Mutational analysis of a nanobody designed against a Legionella CheW-like protein

The target is a CheW-like domain-containing protein from Legionella.

Target sequence: MQFEKNIEYSQLRLSKIVEEKQAFIRFVMCGSYYALDFQHVNEVVEIPVITPYPETIPGHLGVVNLSGQILPVLDFTGEYIKINRISSLQNSGLLLVVNFTKDNPFGLIIKHPRRVEAAKKLLTSSTINIDGLPVRILRQCDFDSKENES

Starting nanobody, numbered sequentially along the chain: DVQLVESGGGSVQAGGSLRLSCAASGKTSRIFAMGWFRQAPGKEREGVAAGLRGLGFTYYADSVKGRFTVSLDNAENTVYLQMNSLKPEDTALYYCAAAEELGYRKLPPEDYAYWGQGTQVTVSS

A model of the two together, with the target as the first chain:
Amino acid sequence: MQFEKNIEYSQLRLSKIVEEKQAFIRFVMCGSYYALDFQHVNEVVEIPVITPYPETIPGHLGVVNLSGQILPVLDFTGEYIKINRISSLQNSGLLLVVNFTKDNPFGLIIKHPRRVEAAKKLLTSSTINIDGLPVRILRQCDFDSKENES
Amino acid sequence: DVQLVESGGGSVQAGGSLRLSCAASGKTSRIFAMGWFRQAPGKEREGVAAGLRGLGFTYYADSVKGRFTVSLDNAENTVYLQMNSLKPEDTALYYCAAAEELGYRKLPPEDYAYWGQGTQVTVSS
Repeated sequence: MQFEKNIEYSQLRLSKIVEEKQAFIRFVMCGSYYALDFQHVNEVVEIPVITPYPETIPGHLGVVNLSGQILPVLDFTGEYIKINRISSLQNSGLLLVVNFTKDNPFGLIIKHPRRVEAAKKLLTSSTINIDGLPVRILRQCDFDSKENES
Repeated sequence: DVQLVESGGGSVQAGGSLRLSCAASGKTSRIFAMGWFRQAPGKEREGVAAGLRGLGFTYYADSVKGRFTVSLDNAENTVYLQMNSLKPEDTALYYCAAAEELGYRKLPPEDYAYWGQGTQVTVSS
């Protein structure tokens, strides 16, 4: 029994090594495909009422109250702020809550979320092909205001 | 290529509890969401609760909040529905369902590609 358990464990470890893949949530923002490492996702929820700021803040749509937690909703593509009525976004997608750091969660408005896996060797580029479609991999640095120009 | 097998339905008195199970098999790595739906005679199928695979919270219909709890066993690809404080209006055929992708809502039946056969829950007063 112990010998058979050790063999099974060794085979499982070898199998995991051969499958060097990483799980992502893949989604759509403004007609383009993006993906984000699943470990940085807190939740996916229906969009609460978005409260706009009194004055426009670049890259921000406003804040939401998510079960007592107030967090900013970001406009990564720059296309959502052009909408005259931000309240109309509540029926246009889901809210992806992202936490690259536990202290500063934020929301993205997304559509069509699904789970995907990609080989780690493909992650040397910021854009990879998944199922014939170009998908941009988002990392924390893509949300740094100093480097958010792409 | 995903199969869903339900169990745990039955009859119970009002105020009682039941636990439904749904085991997913086949190519389950593509499942993003799993959920429970129900249909009472003469009514449309409605969403009850959903869970997202690999994430730590679930969505509930207002009529079941505080009474029903969805949980996922990631190791076995099994979703559970714990139903407490059951009421006669909970009487329905309960379906397990799975989705590879959601649109822009968590519980629209049209997003769920895989369905179980249903299990009857009957709550007598």

All structures and binding effects described here are computed, and none is an experimental measurement.

1. The first variant mutates the nanobody's phenylalanine 57 to tyrosine in CDR2 and lysine 106 to phenylalanine in CDR3, and it scores above the starting design. Lys106 only grazes the target's Glu46 and Leu94, whereas Phe106 rests against both and also reaches Val44 and Val45. Tyr57 keeps the old ring's contact with target Val45 but gives up Val44. An aromatic ring at 106 plausibly suits this largely nonpolar patch better than a charged amine does, although the effects of the two mutations are not separated here. Both are carried forward, and this variant becomes the parent.

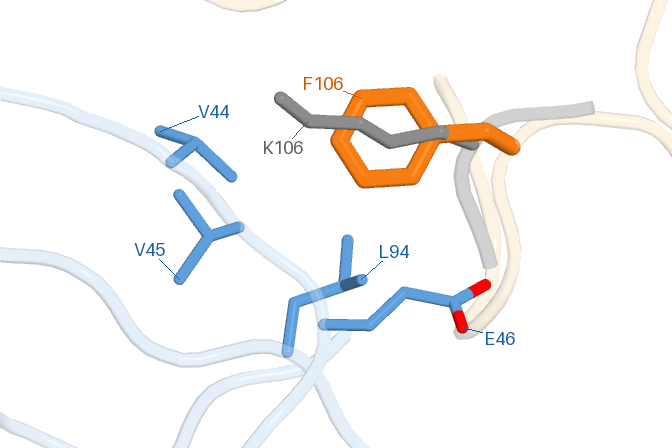
Lysine 106 to phenylalanine beside target Val44, Val45, Glu46 and Leu94, with the old side chain in gray, the new one in orange and target residues in blue. Throughout, dashed lines are the polar contacts of just the one model drawn; the text follows the consensus of the predictions, so the two can differ.

2. Mutating phenylalanine 32 to proline in CDR1 and glycine 103 to phenylalanine in CDR3 is strongly disfavored by the calculation. In the parent, Phe32 lies against the target's Ile25, Pro113, Arg114 and Arg115, and Gly103 forms a backbone hydrogen bond with target His112. The variant has no reliable bound arrangement. Losing a broad aromatic contact or adding bulk where the backbones meet could each account for this, and the parent is kept.

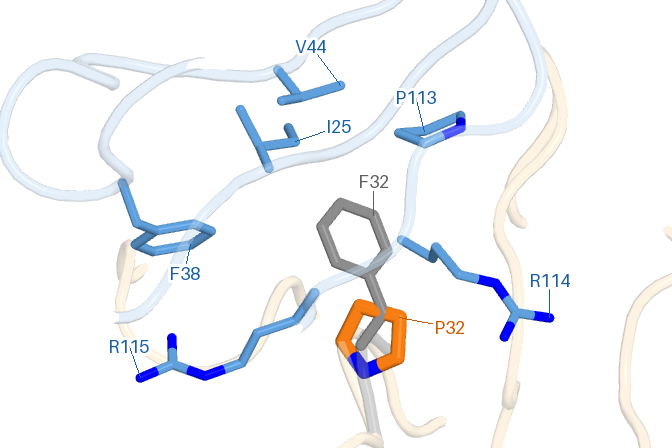
Phenylalanine 32 to proline, with the variant laid onto the parent's pose, near target Ile25, Phe38, Val44, Pro113, Arg114 and Arg115.

3. With phenylalanine 106 mutated to arginine, predicted binding is weaker. Of the target residues that the ring touches (Val44, Val45, Glu46 and Leu94), arginine retains only Val45, and it forms no salt bridge with Glu46. Elsewhere, nanobody Tyr59 loses its packing against Glu46, while Phe32 gains contact with target Phe38. This single mutation suggests that nonpolar coverage matters more at 106 than a charge complementary to the nearby glutamate. Phe106 stays.

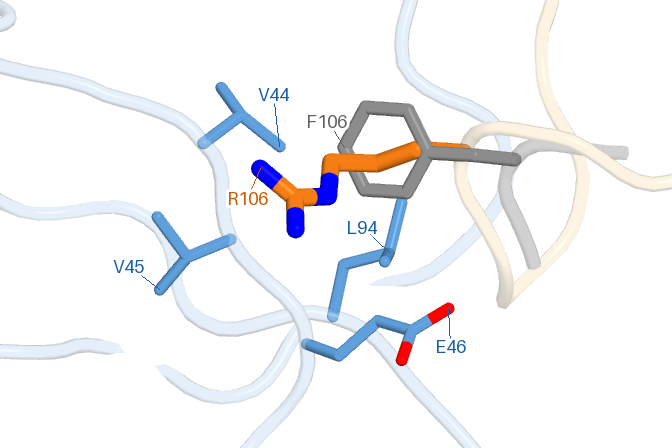
Phenylalanine 106 to arginine, shown with target Val44, Val45, Glu46 and Leu94.

4. A variant carrying glutamate 100 to tyrosine, in CDR3, ranks far lower than the parent. Glu100 forms a salt bridge with the target's Arg114, which the neutral tyrosine hardly reaches. The changes spread further: nanobody Glu101 loses its salt bridge with target Arg26, and Tyr57 and Tyr59 no longer pack on target Val45 and Glu46, respectively. Tyr59 instead hydrogen bonds to the backbone of Val44. The acid at 100 probably both offsets the target's positive charge and helps to position the nanobody, and it is retained.

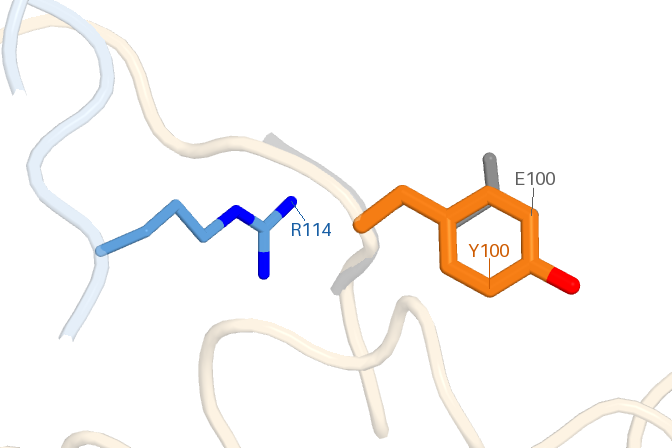
Glutamate 100 to tyrosine beside target Arg114, with the parent laid onto the variant's pose.

5. Tyrosine 57 to leucine is predicted to be very harmful. The parent's Tyr57 lies on Val45, in a strand of the target, and with leucine the complex cannot be modelled with confidence. Both phenylalanine and tyrosine make the Val45 contact, so the position seems to need the reach or flat face of a ring, beyond simple hydrophobicity. The parent is unchanged.

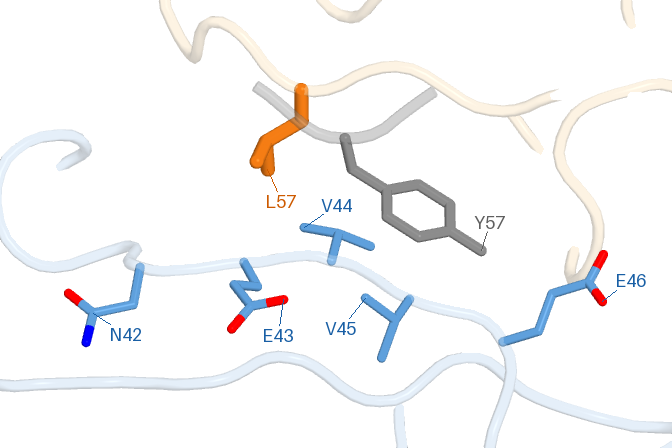
Tyrosine 57 to leucine alongside target Asn42, Glu43, Val44, Val45 and Glu46.

6. The CDR3 mutation leucine 102 to tryptophan scores far below the parent. Leu102 packs against the target's Pro113, and its backbone hydrogen bonds to those of His112 and Pro113. No dependable placement emerges for the variant. Backbone pairing requires the two chains to approach closely, and the much larger indole may prevent that approach. Leucine is kept.

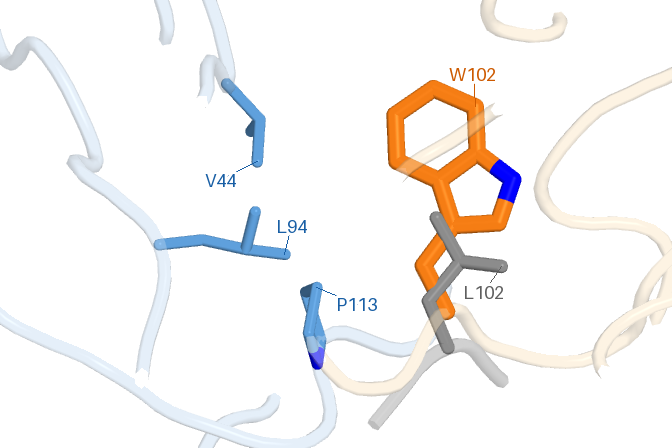
Leucine 102 to tryptophan, shown with target Val44, Leu94 and Pro113.

7. Glycine 103 to alanine, combined with tyrosine 104 to arginine in the same loop, gives much weaker predicted binding. In the parent, Gly103 pairs with the backbone of target His112, and Tyr104 rests on the target loop at Ser92 and Gly93. How the variant would bind is uncertain. Even a methyl group may be too much at 103, or the arginine may be repelled by basic target residues such as Lys111. Both variants that replace Gly103 fare badly, but each carries a second mutation, so a need for glycine remains an inference. Neither mutation is adopted.

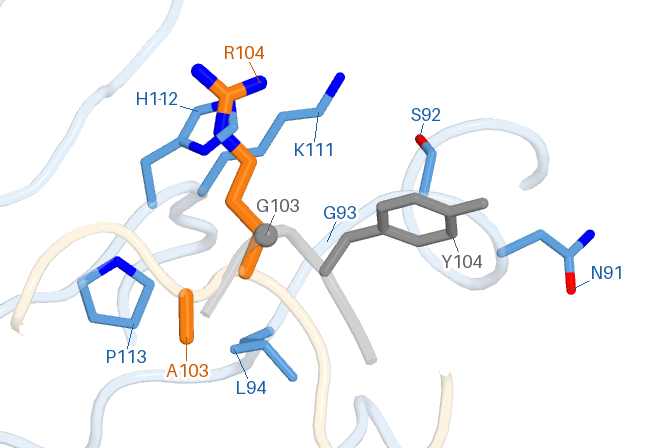
Tyrosine 104 to arginine and glycine 103 to alanine, with the variant laid onto the parent's pose, near target Asn91, Ser92, Gly93, Leu94, Lys111, His112 and Pro113.

8. Mutating arginine 30 to glycine, in CDR1, is disfavored by the calculation. Arg30 has no persistent contact with the target, and Gly30 merely brushes the target's Arg115, so the contacts do not explain the result. Glycine might make the loop that carries Phe32 more flexible. Arg30 remains in the parent.

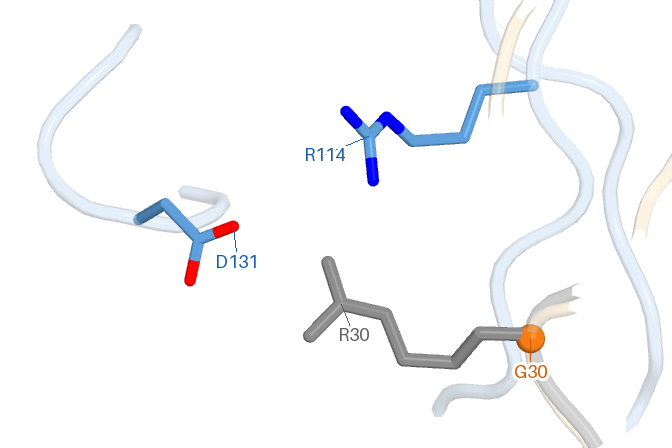
Arginine 30 to glycine, shown with target Arg114 and Asp131.

9. The variant with tyrosine 104 mutated to isoleucine ranks higher than the parent. Tyrosine covers the target's Ser92 and Gly93, while isoleucine keeps Gly93 and reaches Lys111. A compact, branched side chain may fit better between this loop and the lysine's aliphatic stem. Nanobody Leu102 loses its backbone hydrogen bond with target His112, so that bond appears dispensable. This variant becomes the new parent.

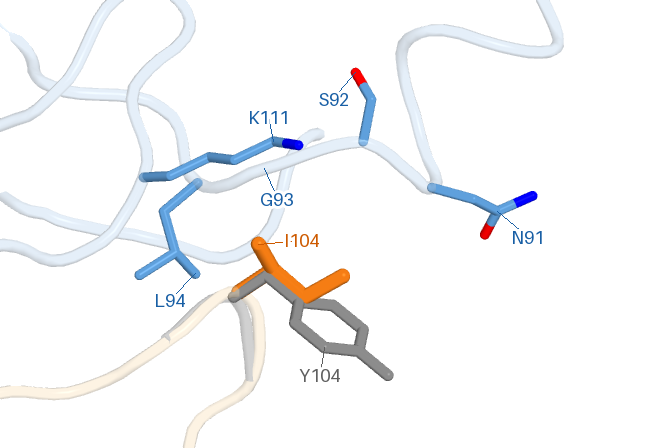
Tyrosine 104 to isoleucine beside target Asn91, Ser92, Gly93, Leu94 and Lys111.

10. Two CDR3 mutations, glutamate 101 to aspartate and phenylalanine 106 to proline, are together predicted to be strongly harmful. Glu101 forms salt bridges with the target's Arg26 and Arg114, hydrogen bonds to His112, and packs against His112 and Arg114. Aspartate, with the same charge but one methylene fewer, holds only Arg114. Pro106 touches target Glu46 but leaves Val44, Val45 and Leu94. Nanobody Tyr59 trades its hydrogen bond with Glu46 for one to the Val44 backbone, and Leu102 regains its bond with His112. Both shorter side chains lose contacts, so either could be responsible, and the parent stands.

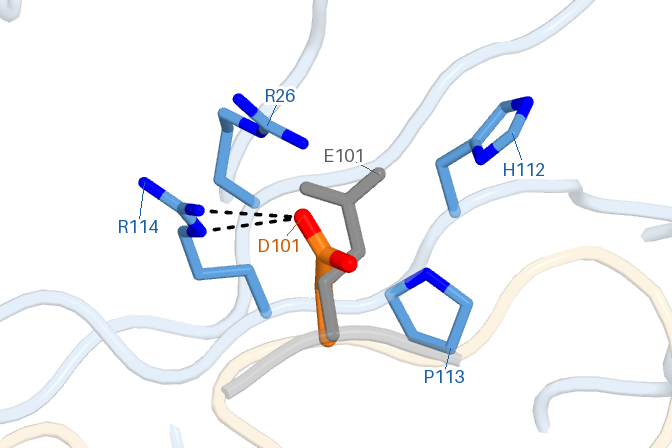
Glutamate 101 to aspartate, shown with target Arg26, His112, Pro113 and Arg114.

11. Pairing leucine 52 to alanine in CDR2 with arginine 105 to lysine in CDR3 gives a variant that scores far below the parent. Leu52 packs on the target's Val44, whereas alanine makes no lasting contact. Arg105 hydrogen bonds to Asn91, in a target helix, while lysine only skims target Glu46. Nanobody Tyr59 also loses its hold on Glu46, and Glu101 its salt bridge with Arg26. New contacts from nanobody Ser29, Phe32 and Leu55, to target Arg115, Phe38 and Val44 respectively, do not compensate. The interface appears to shift, although neither mutation can be singled out as the cause, and both are discarded.

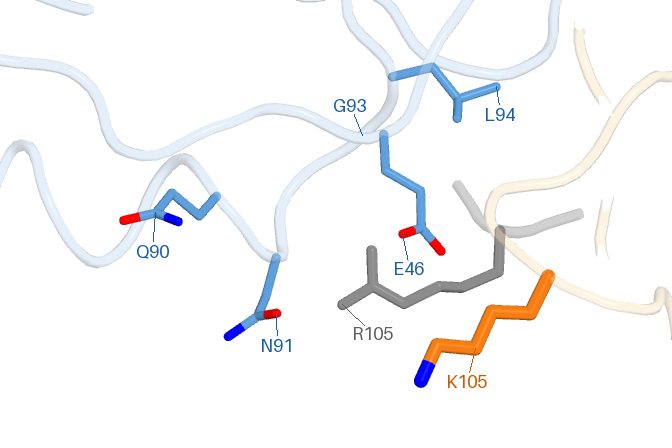
Arginine 105 to lysine near target Glu46, Gln90, Asn91, Gly93 and Leu94.

12. Predicted binding is much weaker when glycine 54 is mutated to alanine in CDR2. Gly54 makes only glancing contact with the target's Phe38, yet the added methyl group leaves the nanobody without a well-defined position on the target. There may be no room for a side chain here, or the loop may need a backbone conformation that glycine adopts most easily. Gly54 is retained.

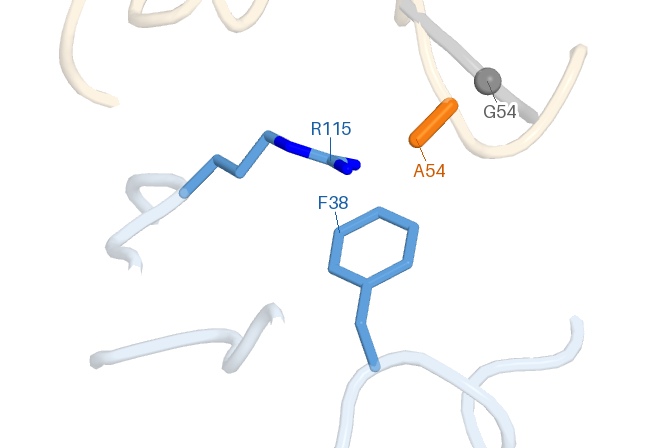
Glycine 54 to alanine, with the variant laid onto the parent's pose, near target Phe38 and Arg115.

13. Arginine 105 to serine is favored by the calculation. The hydrogen bond from Arg105 to the target's Asn91 disappears, and serine only lightly touches target Leu94, so new contacts do not account for the gain. A small neutral residue may avoid the cost of ordering a long cationic side chain near a fairly basic surface. The result also suggests that losing the Asn91 bond is not what harms variant 11. Ser105 is carried forward into the new parent.

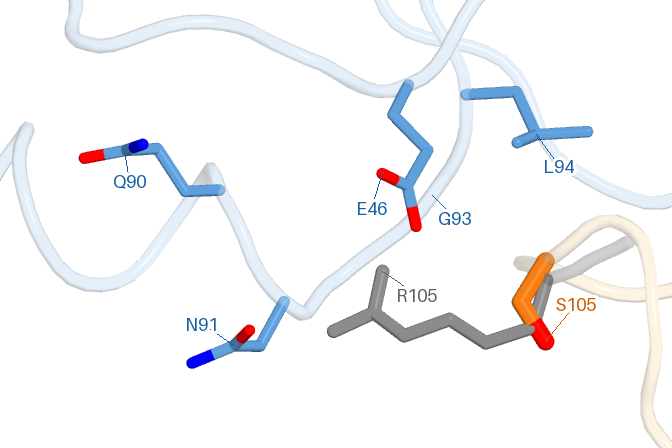
Arginine 105 to serine near target Glu46, Gln90, Asn91, Gly93 and Leu94.

14. The combination of arginine 30 to serine and glycine 54 to leucine ranks far lower than the parent. Arg30 has no stable partner on the target and Gly54 just brushes target Phe38, but the variant yields no trustworthy complex. This agrees with variant 12, in which a much smaller side chain at 54 is already poorly tolerated. Because replacing Arg30 is itself unfavorable in variant 8, both mutations may contribute, and neither is kept.

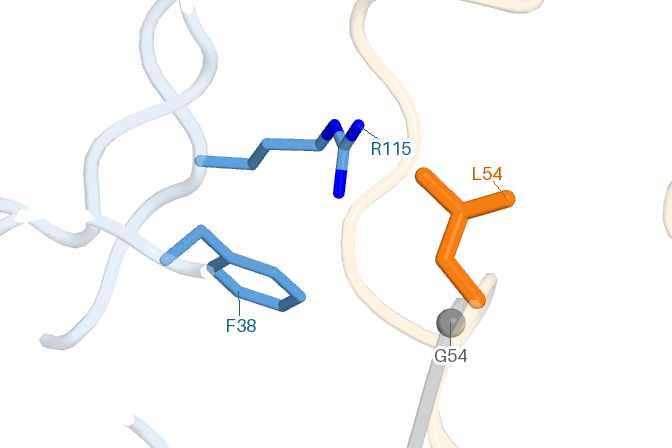
Glycine 54 to leucine, with the variant laid onto the parent's pose, near target Phe38 and Arg115.

15. Glutamate 100 to glutamine, together with leucine 102 to isoleucine, scores below the parent. Glutamine has glutamate's shape without its charge, and the salt bridge with the target's Arg114 gives way to faint contacts with Pro113, Arg114 and Arg115. Ile102 hydrogen bonds to the backbones of target His112 and Pro113 but lacks leucine's packing on Pro113. Nanobody Phe32 also loses contact with Arg114. The outcome fits the preference for an acid at 100 inferred from variant 4, though isoleucine may share the cost. The parent is retained.

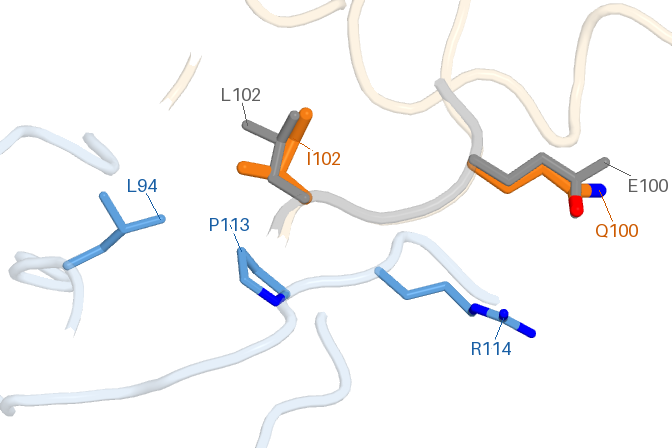
Leucine 102 to isoleucine and glutamate 100 to glutamine, shown with target Leu94, Pro113 and Arg114.

The best design overall is variant 13, which carries phenylalanine 57 to tyrosine, tyrosine 104 to isoleucine, arginine 105 to serine and lysine 106 to phenylalanine. It ranks far higher than the starting nanobody, and its interface is predicted with confidence.

Final sequence: DVQLVESGGGSVQAGGSLRLSCAASGKTSRIFAMGWFRQAPGKEREGVAAGLRGLGYTYYADSVKGRFTVSLDNAENTVYLQMNSLKPEDTALYYCAAAEELGISFLPPEDYAYWGQGTQVTVSS

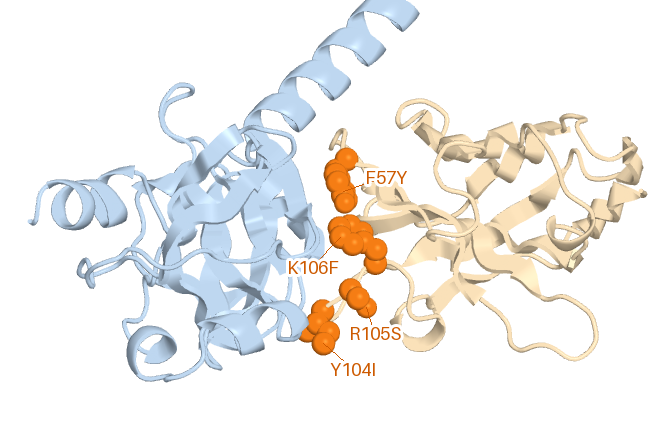
The whole final complex, with the target in pale blue, the nanobody in pale orange and the side chains that differ from the start as orange spheres.

The predictions favor a binder that meets the target's basic residues with acids and pairs closely with the adjoining backbone. Nanobody Glu100 engages target Arg114, and Glu101 has the length to span Arg26, His112 and Arg114. Leu102 and Gly103 bond to the backbone at target Pro113 and His112, while Phe32 covers Ile25 and Pro113 through Arg115. Nanobody Arg53 lies close to the like-charged target Arg115, but no variant tests it.

Elsewhere, the calculation favors mostly nonpolar contact. Nanobody Phe106 and Tyr57 place aromatic rings on target Val45, with Phe106 extending over Val44, Glu46 and Leu94. Leu52 rests on target Val44, Leu55 on Phe38 and Val41, and Tyr59 hydrogen bonds to Glu46. A branched aliphatic residue is preferred at nanobody position 104, against target Ser92, Gly93 and Lys111, and a small neutral one at 105.

On the evidence of single mutations, the predictions argue against a side chain at nanobody position 54, a bulky ring at 100 or 102, a positive charge at 106, leucine in place of the ring at 57, and glycine at 30. With less certainty, because the mutations come in pairs, they also discourage replacing Phe32 or Gly103 and shortening Leu52 or Glu101.